Client: The target is a SnoaL-like domain-containing protein from Alphaproteobacteria: MHPTIQKFHDYVLADNHDDVPSLMAEDITFQPPTYWATWNGRDAVGAVLGHVGAVFQDFEYRRVMGSDNDWALEFQCKVDGLDCVGVDLITLNEDGLMQHFEVVMRPYKTIGALREAMNARVMKDPAFLKHKSALS

The starting nanobody, numbered sequentially, is: EVQLAESGGGLVEPGGSLRLSCAASGRTFRRLNYGWGRQAPGKQRELVATILKDGSTDYVDSVKGRFTISRDNAKNTVYLQMNSLKPEDTAVYYCNALAKSNGRYRPYSWGQGTQVTVSS

Here is the predicted structure of the unmutated complex.
């Protein structure tokens, strides 16, 4: 497992969201499972992942697959008591930092619950108001 | 990332006491879970005590009642008070940061260690 992926994996399972941005490229892109949109920049993406950590319950990784710079971390969790399975799709750059980060999930009902919970948090967070254009 | 630095080890007679300290650097101390592990000569590392961010603690049976783990969030420090020490407690002791996986806490970070030797 690439050292950056090992650190990301362990930080998430430790609920260490303050250190996750240190693994990111400054210009990281993030594609959430709930919107057809791209979030840009370490600050916005770090803030999103912090809010997701507060919403996901009983988080566990399943399979960790990948090689070189392309990794897929399959996870399971709950959102408002609803089950989900998802995959973190991560591309590392040549400096070993997270450059592209996309999340896919199922089932539909849980994605809906996630969208509602995340909207409630994101719309109140000043870090996201700075990046509001990415929402529209 | 969290950096862990252990201190307080030494030579002590059976029945004696030591207090180990672990200075944690980084800004996330109070949000993390910590433990103390040890590695005796010729043995594998074992986690012997845990303290969670909510203050709850757990111990392996071999140290229960003799060792006390505690944390001081103002000083970013984790302690292990070791009383009634036995020769079988001789080991390098390591401070750990913990992750939760499959319902169990496991170390994902280890300090450099501090030697504890219990001998007459």
């Amino acid at each position: 497992m690439h050292p950056t992926i090992q650190k990301f994996h362990d930080y998430v399972l430790a609920d260490n969201h303050d250190d996750v941005p240190s693994l990111m490229a400054e210009d990281i892109t993030f594609q959430p499972p709930t919107y057809w949109a791209t979030w840009n920049g370490r600050d916005a993406v770090g803030a999103v992942l912090g809010h997701v950590g507060a919403v996901f319950q009983d988080f566990e990784y399943r399979r960790v697959m990948g090689s070189d710079n392309d990794w897929a971390l399959e996870f399971q969790c709950k959102v408002d008591g609803l089950d989900c399975v998802g995959v973190d799709l991560i591309t590392l750059n040549e400096d070993g930092l997270m450059q592209h980060f996309e999340v896919v999930m199922r089932p539909y009902k849980t994605i809906g619950a996630l969208r509602e919970a995340m909207n409630a948090r994101v719309m109140k967070d000043p870090a996201f108001l700075k990046h509001k254009s990415a929402l529209s | 990332e969290v950096q862990l630095a252990e201190s307080g080890g030494g030579l002590v007679e059976p029945g004696g006491s030591l207090r180990l300290s672990c200075a944690a650097s980084g800004r996330t101390f109070r949000r993390l879970n910590y433990g103390w592990g040890r590695q005796a000569p010729g043995k594998q590392r074992e986690l012997v005590a845990t303290i969670l961010k909510d203050g709850s603690t757990d111990y392996v049976d071999s140290v229960k009642g003799r060792f006390t783990i505690s944390r001081d969030n103002a000083k970013n420090t984790v302690y292990l008070q070791m009383n009634s020490l036995k020769p079988e407690d001789t080991a390098v002791y390591y401070c750990n940061a913990l992750a939760k996986s499959n319902g169990r806490y496991r170390p994902y970070s280890w300090g450099q260690g501090t030697q504890v030797t219990v001998s007459s």

Consultant: Every structure and binding outcome here is computed, not measured.

Client: The first trial is p.Asn102Gly, in the binder's CDR3. The asparagine's backbone hydrogen-bonds to target Glu60, on a strand. What happens?

Consultant: By the model, the variant is about as likely to bind as the starting design, which remains the current lead. Glycine keeps the backbone bond, and binder Ser101 gains a hydrogen bond to Glu60. The asparagine side chain seems dispensable.

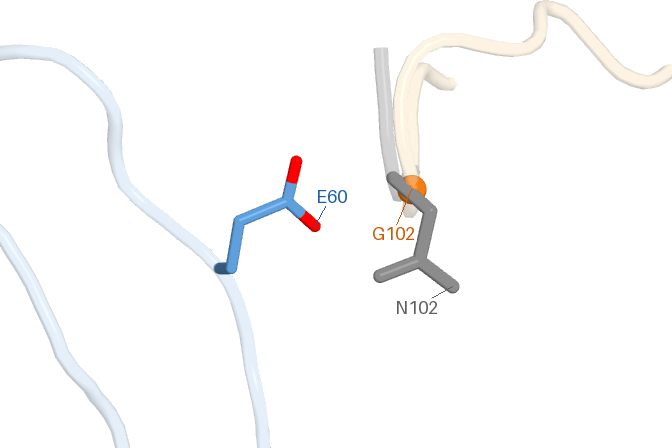
Close-up of p.Asn102Gly and target Glu60, with the old side chain gray, the new one orange and target residues blue. In every panel, a dashed line is a polar contact in that particular model; the discussion ignores those that don't recur across predictions.

Client: What about p.Ser101Val? This CDR3 serine only grazes target Leu13 and Glu60.

Consultant: The predicted chance of binding is essentially unchanged, so the current lead stays. Valine still brushes Leu13, while binder Asn102 loses its backbone bond to Glu60. A small hydrophobic group appears tolerable here.

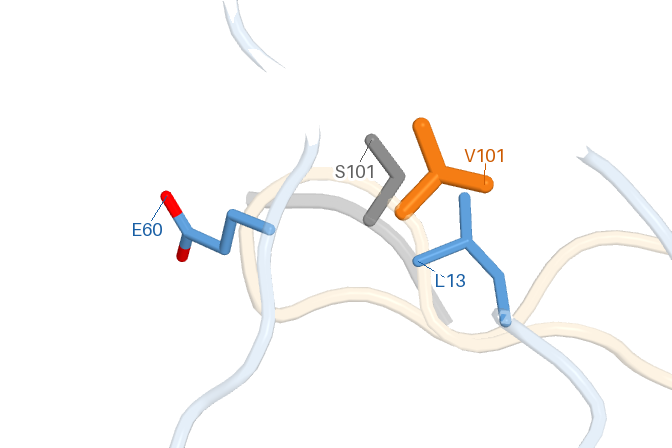
The mutation p.Ser101Val beside target Leu13 and Glu60.

Client: And p.Ser101Leu, replacing that same lightly touching serine?

Consultant: It is less likely to bind, by the model. Leucine rests against target Leu13, and the Asn102 bond to Glu60 again disappears. Valine lost that bond without penalty, so leucine's extra bulk is the likelier problem.

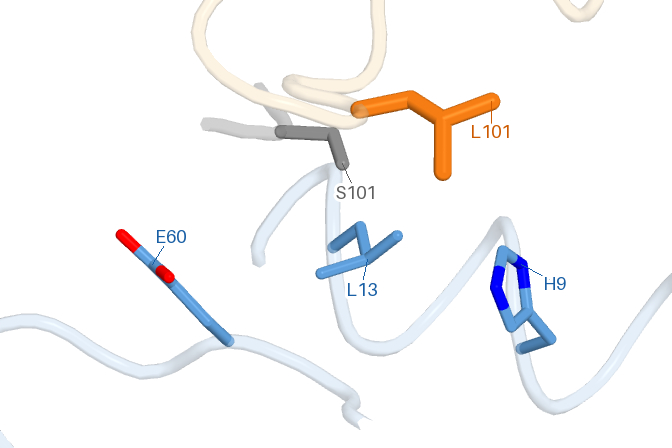
The mutation p.Ser101Leu with target His9, Leu13 and Glu60.

Client: In CDR1, binder Arg31 makes faint contact with target Ala14 and Asp18. How does p.Arg31Val fare?

Consultant: The model makes it less likely to bind. Valine just reaches target Ala14 and Asp15. Such light contacts explain little, though a positive charge may suit this aspartate-rich loop.

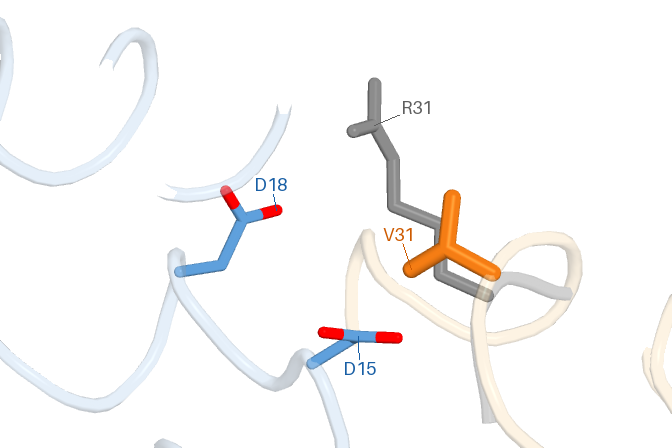
The mutation p.Arg31Val near target Asp15 and Asp18.

Client: Binder Lys53, in CDR2, forms a salt bridge with target Asp15. What does p.Lys53Arg do?

Consultant: Binding is predicted to be about equally likely, and the current lead is kept. Arginine preserves the bridge and also lies against Asp15. Either positive side chain seems to serve.

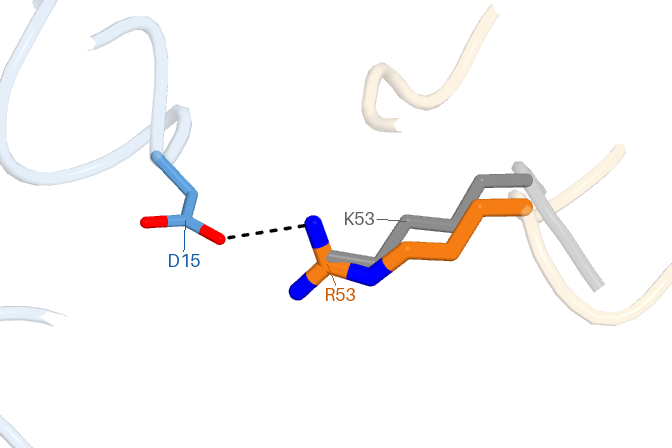
The mutation p.Lys53Arg opposite target Asp15.

Client: Take p.Leu32Trp, in CDR1, where leucine sits against Asn16 in the target's loop.

Consultant: This variant is far less likely to bind, by the model, which cannot place it reliably on the target. Tryptophan's double ring may be too large for the space leucine fills.

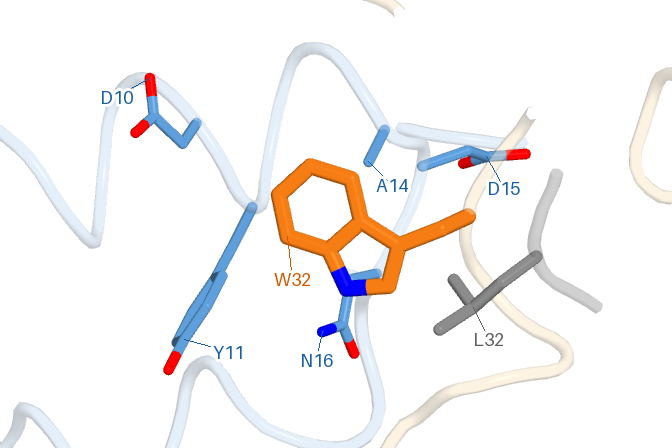
The mutation p.Leu32Trp with target Asp10, Tyr11, Ala14, Asp15 and Asn16.

Client: What of p.Lys100Ala? This CDR3 lysine shares a backbone-to-backbone hydrogen bond with Leu13, in a target helix.

Consultant: The prediction is that it is less likely to bind. The backbone bond survives, and CDR1 even adds contacts: Arg27's backbone bonds to target Asp18, while Thr28 leans on target His17 and Arg31 hydrogen-bonds to it. These don't explain the decline; losing a positive charge near an acidic surface might.

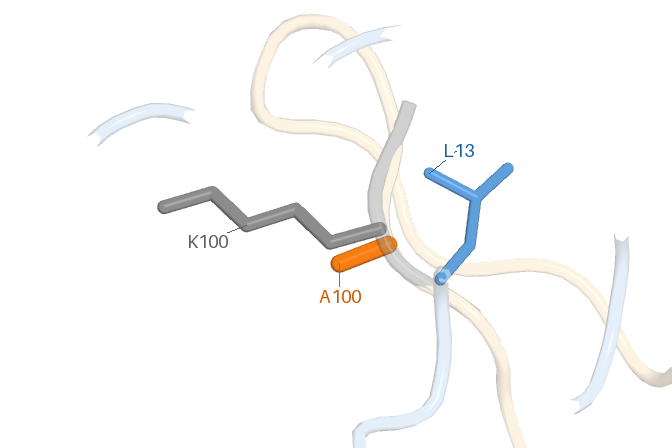
The mutation p.Lys100Ala beside target Leu13.

Client: Binder Arg106, in CDR3, makes a salt bridge with Asp10 on that helix. What follows from p.Arg106Glu?

Consultant: The model finds it far less likely to bind and gives no trustworthy pose. Glutamate cannot donate a hydrogen bond to Asp10, and the like charges would probably repel.

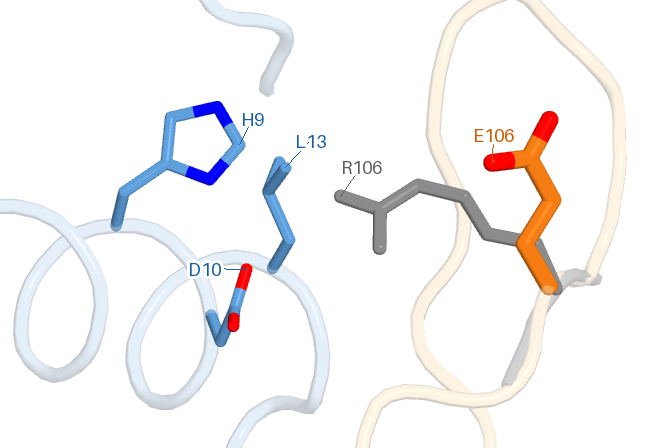
The mutation p.Arg106Glu with target His9, Asp10 and Leu13.

Client: And p.Tyr108Arg? This CDR3 tyrosine lies across target Asp10, Tyr11 and Ala14.

Consultant: Binding becomes much less likely, by the model, and the complex is uncertain. A flexible, charged chain presumably cannot replace a flat ring against the helix, even with an aspartate nearby.

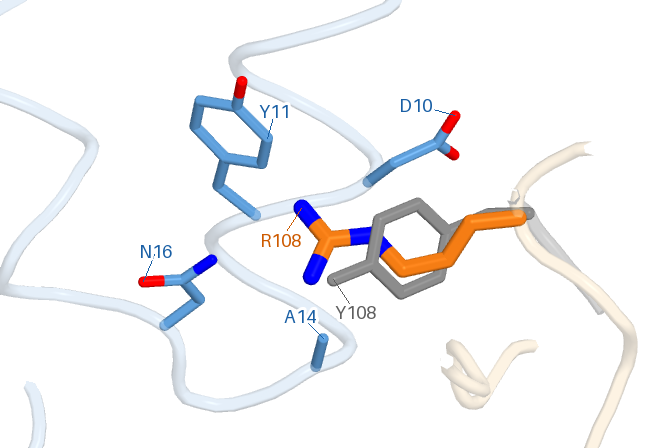
The mutation p.Tyr108Arg laid onto the earlier design's pose, with target Asp10, Tyr11, Ala14 and Asn16.

Client: How does p.Arg106Pro do, in place of the arginine paired with target Asp10?

Consultant: It is predicted to be far less likely to bind, with no dependable placement. Like glutamate, proline offers Asp10 no hydrogen-bond donor, and its rigid ring may also distort CDR3.

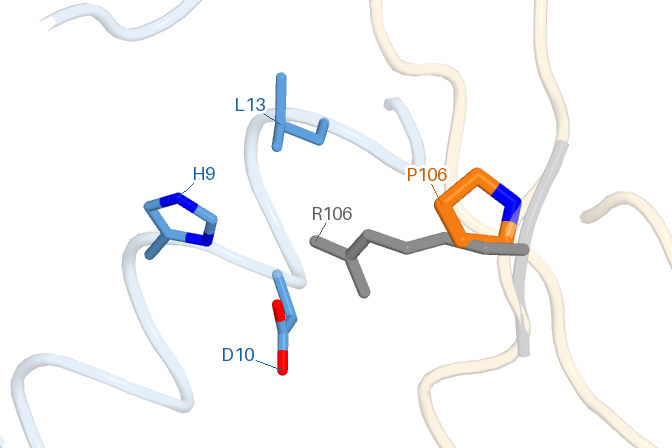
The mutation p.Arg106Pro laid onto the earlier design's pose, with target His9, Asp10 and Leu13.

Client: What about p.Tyr108Gln, exchanging the ring that covers target Asp10, Tyr11 and Ala14 for a neutral amide?

Consultant: By the model, this is far less likely to bind, and no convincing arrangement emerges. Charged and neutral replacements both fare badly, which suggests that the broad aromatic surface matters.

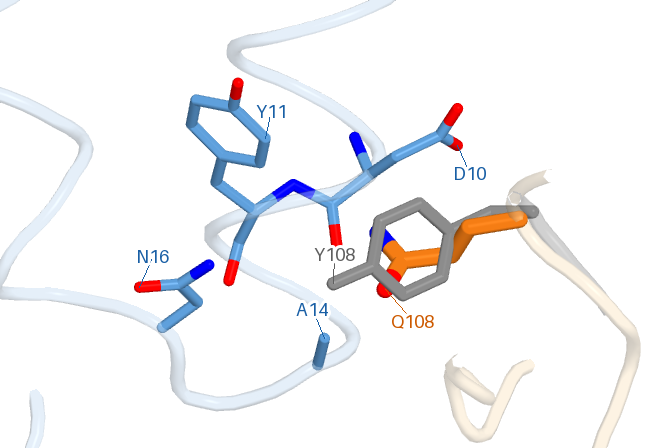
The mutation p.Tyr108Gln laid onto the earlier design's pose, with target Asp10, Tyr11, Ala14 and Asn16.

Client: Binder Leu98, at the base of CDR3, scarcely meets target Ala14. What comes of p.Leu98Ile?

Consultant: The variant is far less likely to bind in the prediction, and its position on the target is unresolved. So faint a contact cannot account for that. Branching closer to the backbone may disturb the shape of CDR3.

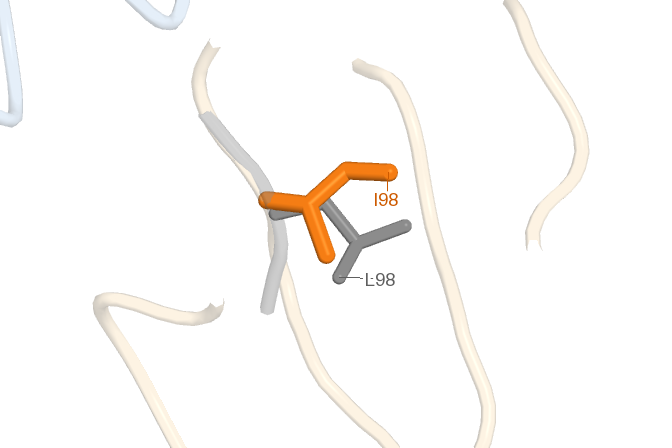
The mutation p.Leu98Ile, with no target residue close enough to be drawn.

Client: And p.Ser101Arg, at the serine that skims target Leu13 and Glu60?

Consultant: The model rates it much less likely to bind and settles on no reliable complex. Although arginine could in principle pair with Glu60, the trend from valine through leucine to arginine suggests limited room.

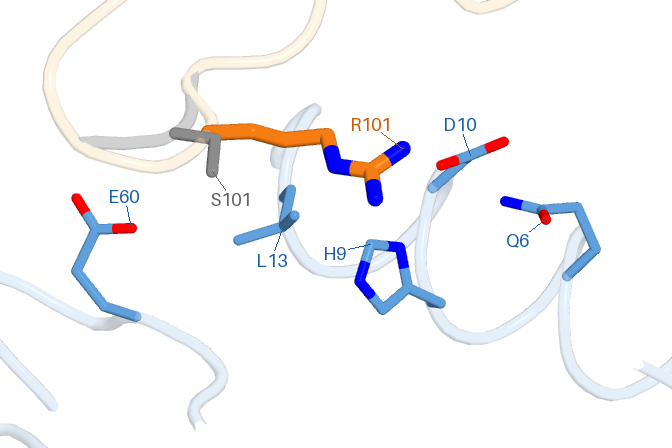
The mutation p.Ser101Arg laid onto the earlier design's pose, with target Gln6, His9, Asp10, Leu13 and Glu60.

Client: Binder Thr28, in CDR1, rests on target Asp18. How does p.Thr28Ile compare?

Consultant: It comes out less likely to bind, by the model. Isoleucine keeps that contact, so the cause is unclear. A small polar side chain may be a better neighbor for a carboxylate.

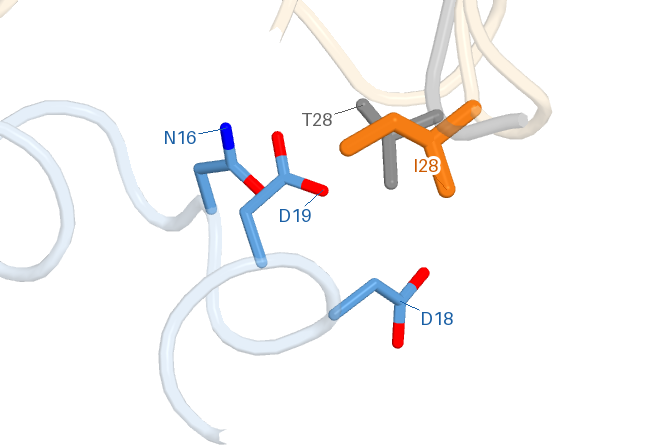
The mutation p.Thr28Ile with target Asn16, Asp18 and Asp19.

Client: What does p.Leu32Phe do to the leucine set against target Asn16?

Consultant: The model judges it less likely to bind. Phenylalanine still meets Asn16, and binder Arg31 gains a hydrogen bond to the backbone of target Asp15. However, binder Thr28 loses its contact with Asp18, and Lys53 its salt bridge with Asp15. Together with tryptophan, this suggests that bulky rings here displace neighboring contacts.

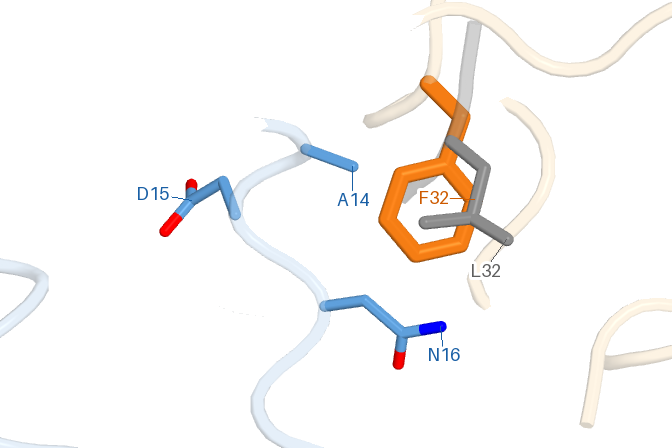
The mutation p.Leu32Phe with target Ala14, Asp15 and Asn16.

Client: Consider p.Asn102Arg, where the asparagine's backbone bonds to target Glu60.

Consultant: This variant is more likely to bind, by the model, and becomes the current lead. The backbone bond remains, and binder Ser101 gains a hydrogen bond to Glu60. Glycine produced that same bond without benefit, so the advantage plausibly comes from arginine's positive charge near the glutamate.

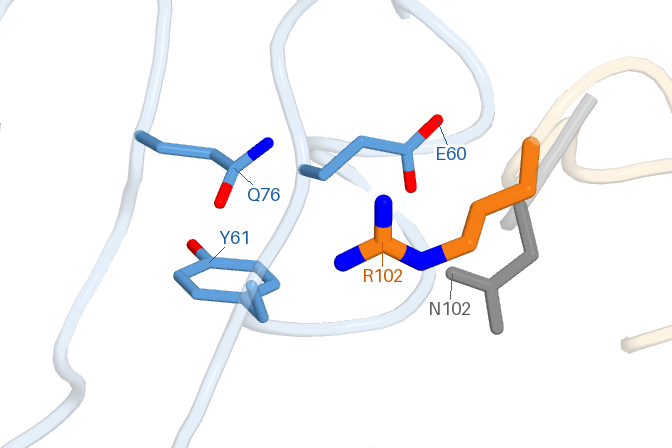
The mutation p.Asn102Arg with target Glu60, Tyr61 and Gln76.

Client: On that background, what about p.Arg106Tyr, replacing the salt-bridge partner of target Asp10?

Consultant: The model makes it far more likely to bind than the current lead, which it replaces. Tyrosine both hydrogen-bonds to Asp10 and presses against it, so a positive charge is not required. Arginine and tyrosine can each donate a bond, unlike glutamate or proline, and the ring probably adds a closer fit.

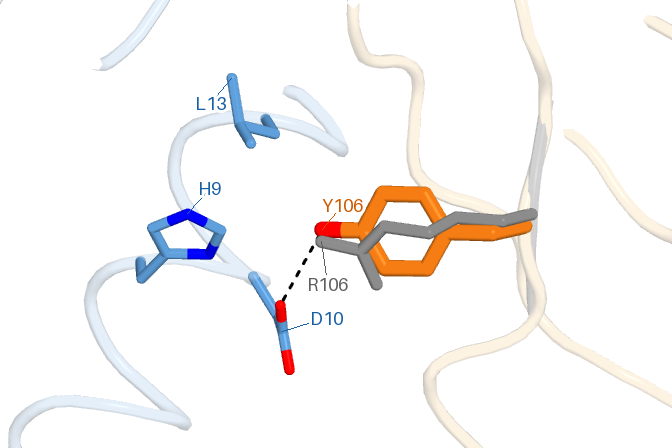
The mutation p.Arg106Tyr with target His9, Asp10 and Leu13.

Client: Which design is best overall?

Consultant: The one carrying p.Asn102Arg and p.Arg106Tyr: EVQLAESGGGLVEPGGSLRLSCAASGRTFRRLNYGWGRQAPGKQRELVATILKDGSTDYVDSVKGRFTISRDNAKNTVYLQMNSLKPEDTAVYYCNALAKSRGRYYPYSWGQGTQVTVSS

It is predicted to be far more likely to bind than the start, with a confidently modelled interface. In this complex, binder Arg102 also forms a salt bridge with target Glu60 and a hydrogen bond to the backbone of Tyr61. Binder Tyr108 adds a hydrogen bond to target Asn16, while the Lys53 salt bridge is absent.

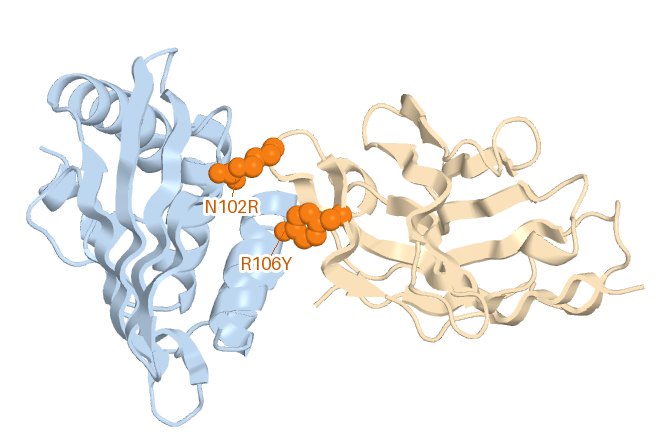
The whole final complex, with the target pale blue, the binder pale orange and side chains that differ from the start as orange spheres.

Client: So what does this target want from a binder?

Consultant: The predictions favor a CDR3 that covers the target helix from Asp10 to Ala14, with tyrosines at binder positions 106 and 108. Ala99 sits against target Leu13 and Ala14, and Lys100 bonds to Leu13 through its backbone. Near target Glu60, they favor a small residue at 101 and arginine at 102.

Along the target's acidic loop, they favor keeping binder Thr28, Arg31 and Leu32, with lysine or arginine at 53. Binder Glu1 pairs with target Lys7, and the backbones of Glu1 and Val2 bond to Asp19, though neither position is varied in these trials.

The predictions argue against large side chains at 101, aromatic rings at 32, glutamate or proline at 106, and giving up the ring at 108. They also favor keeping Leu98 and Lys100, whose side chains seem to matter more than their contacts suggest.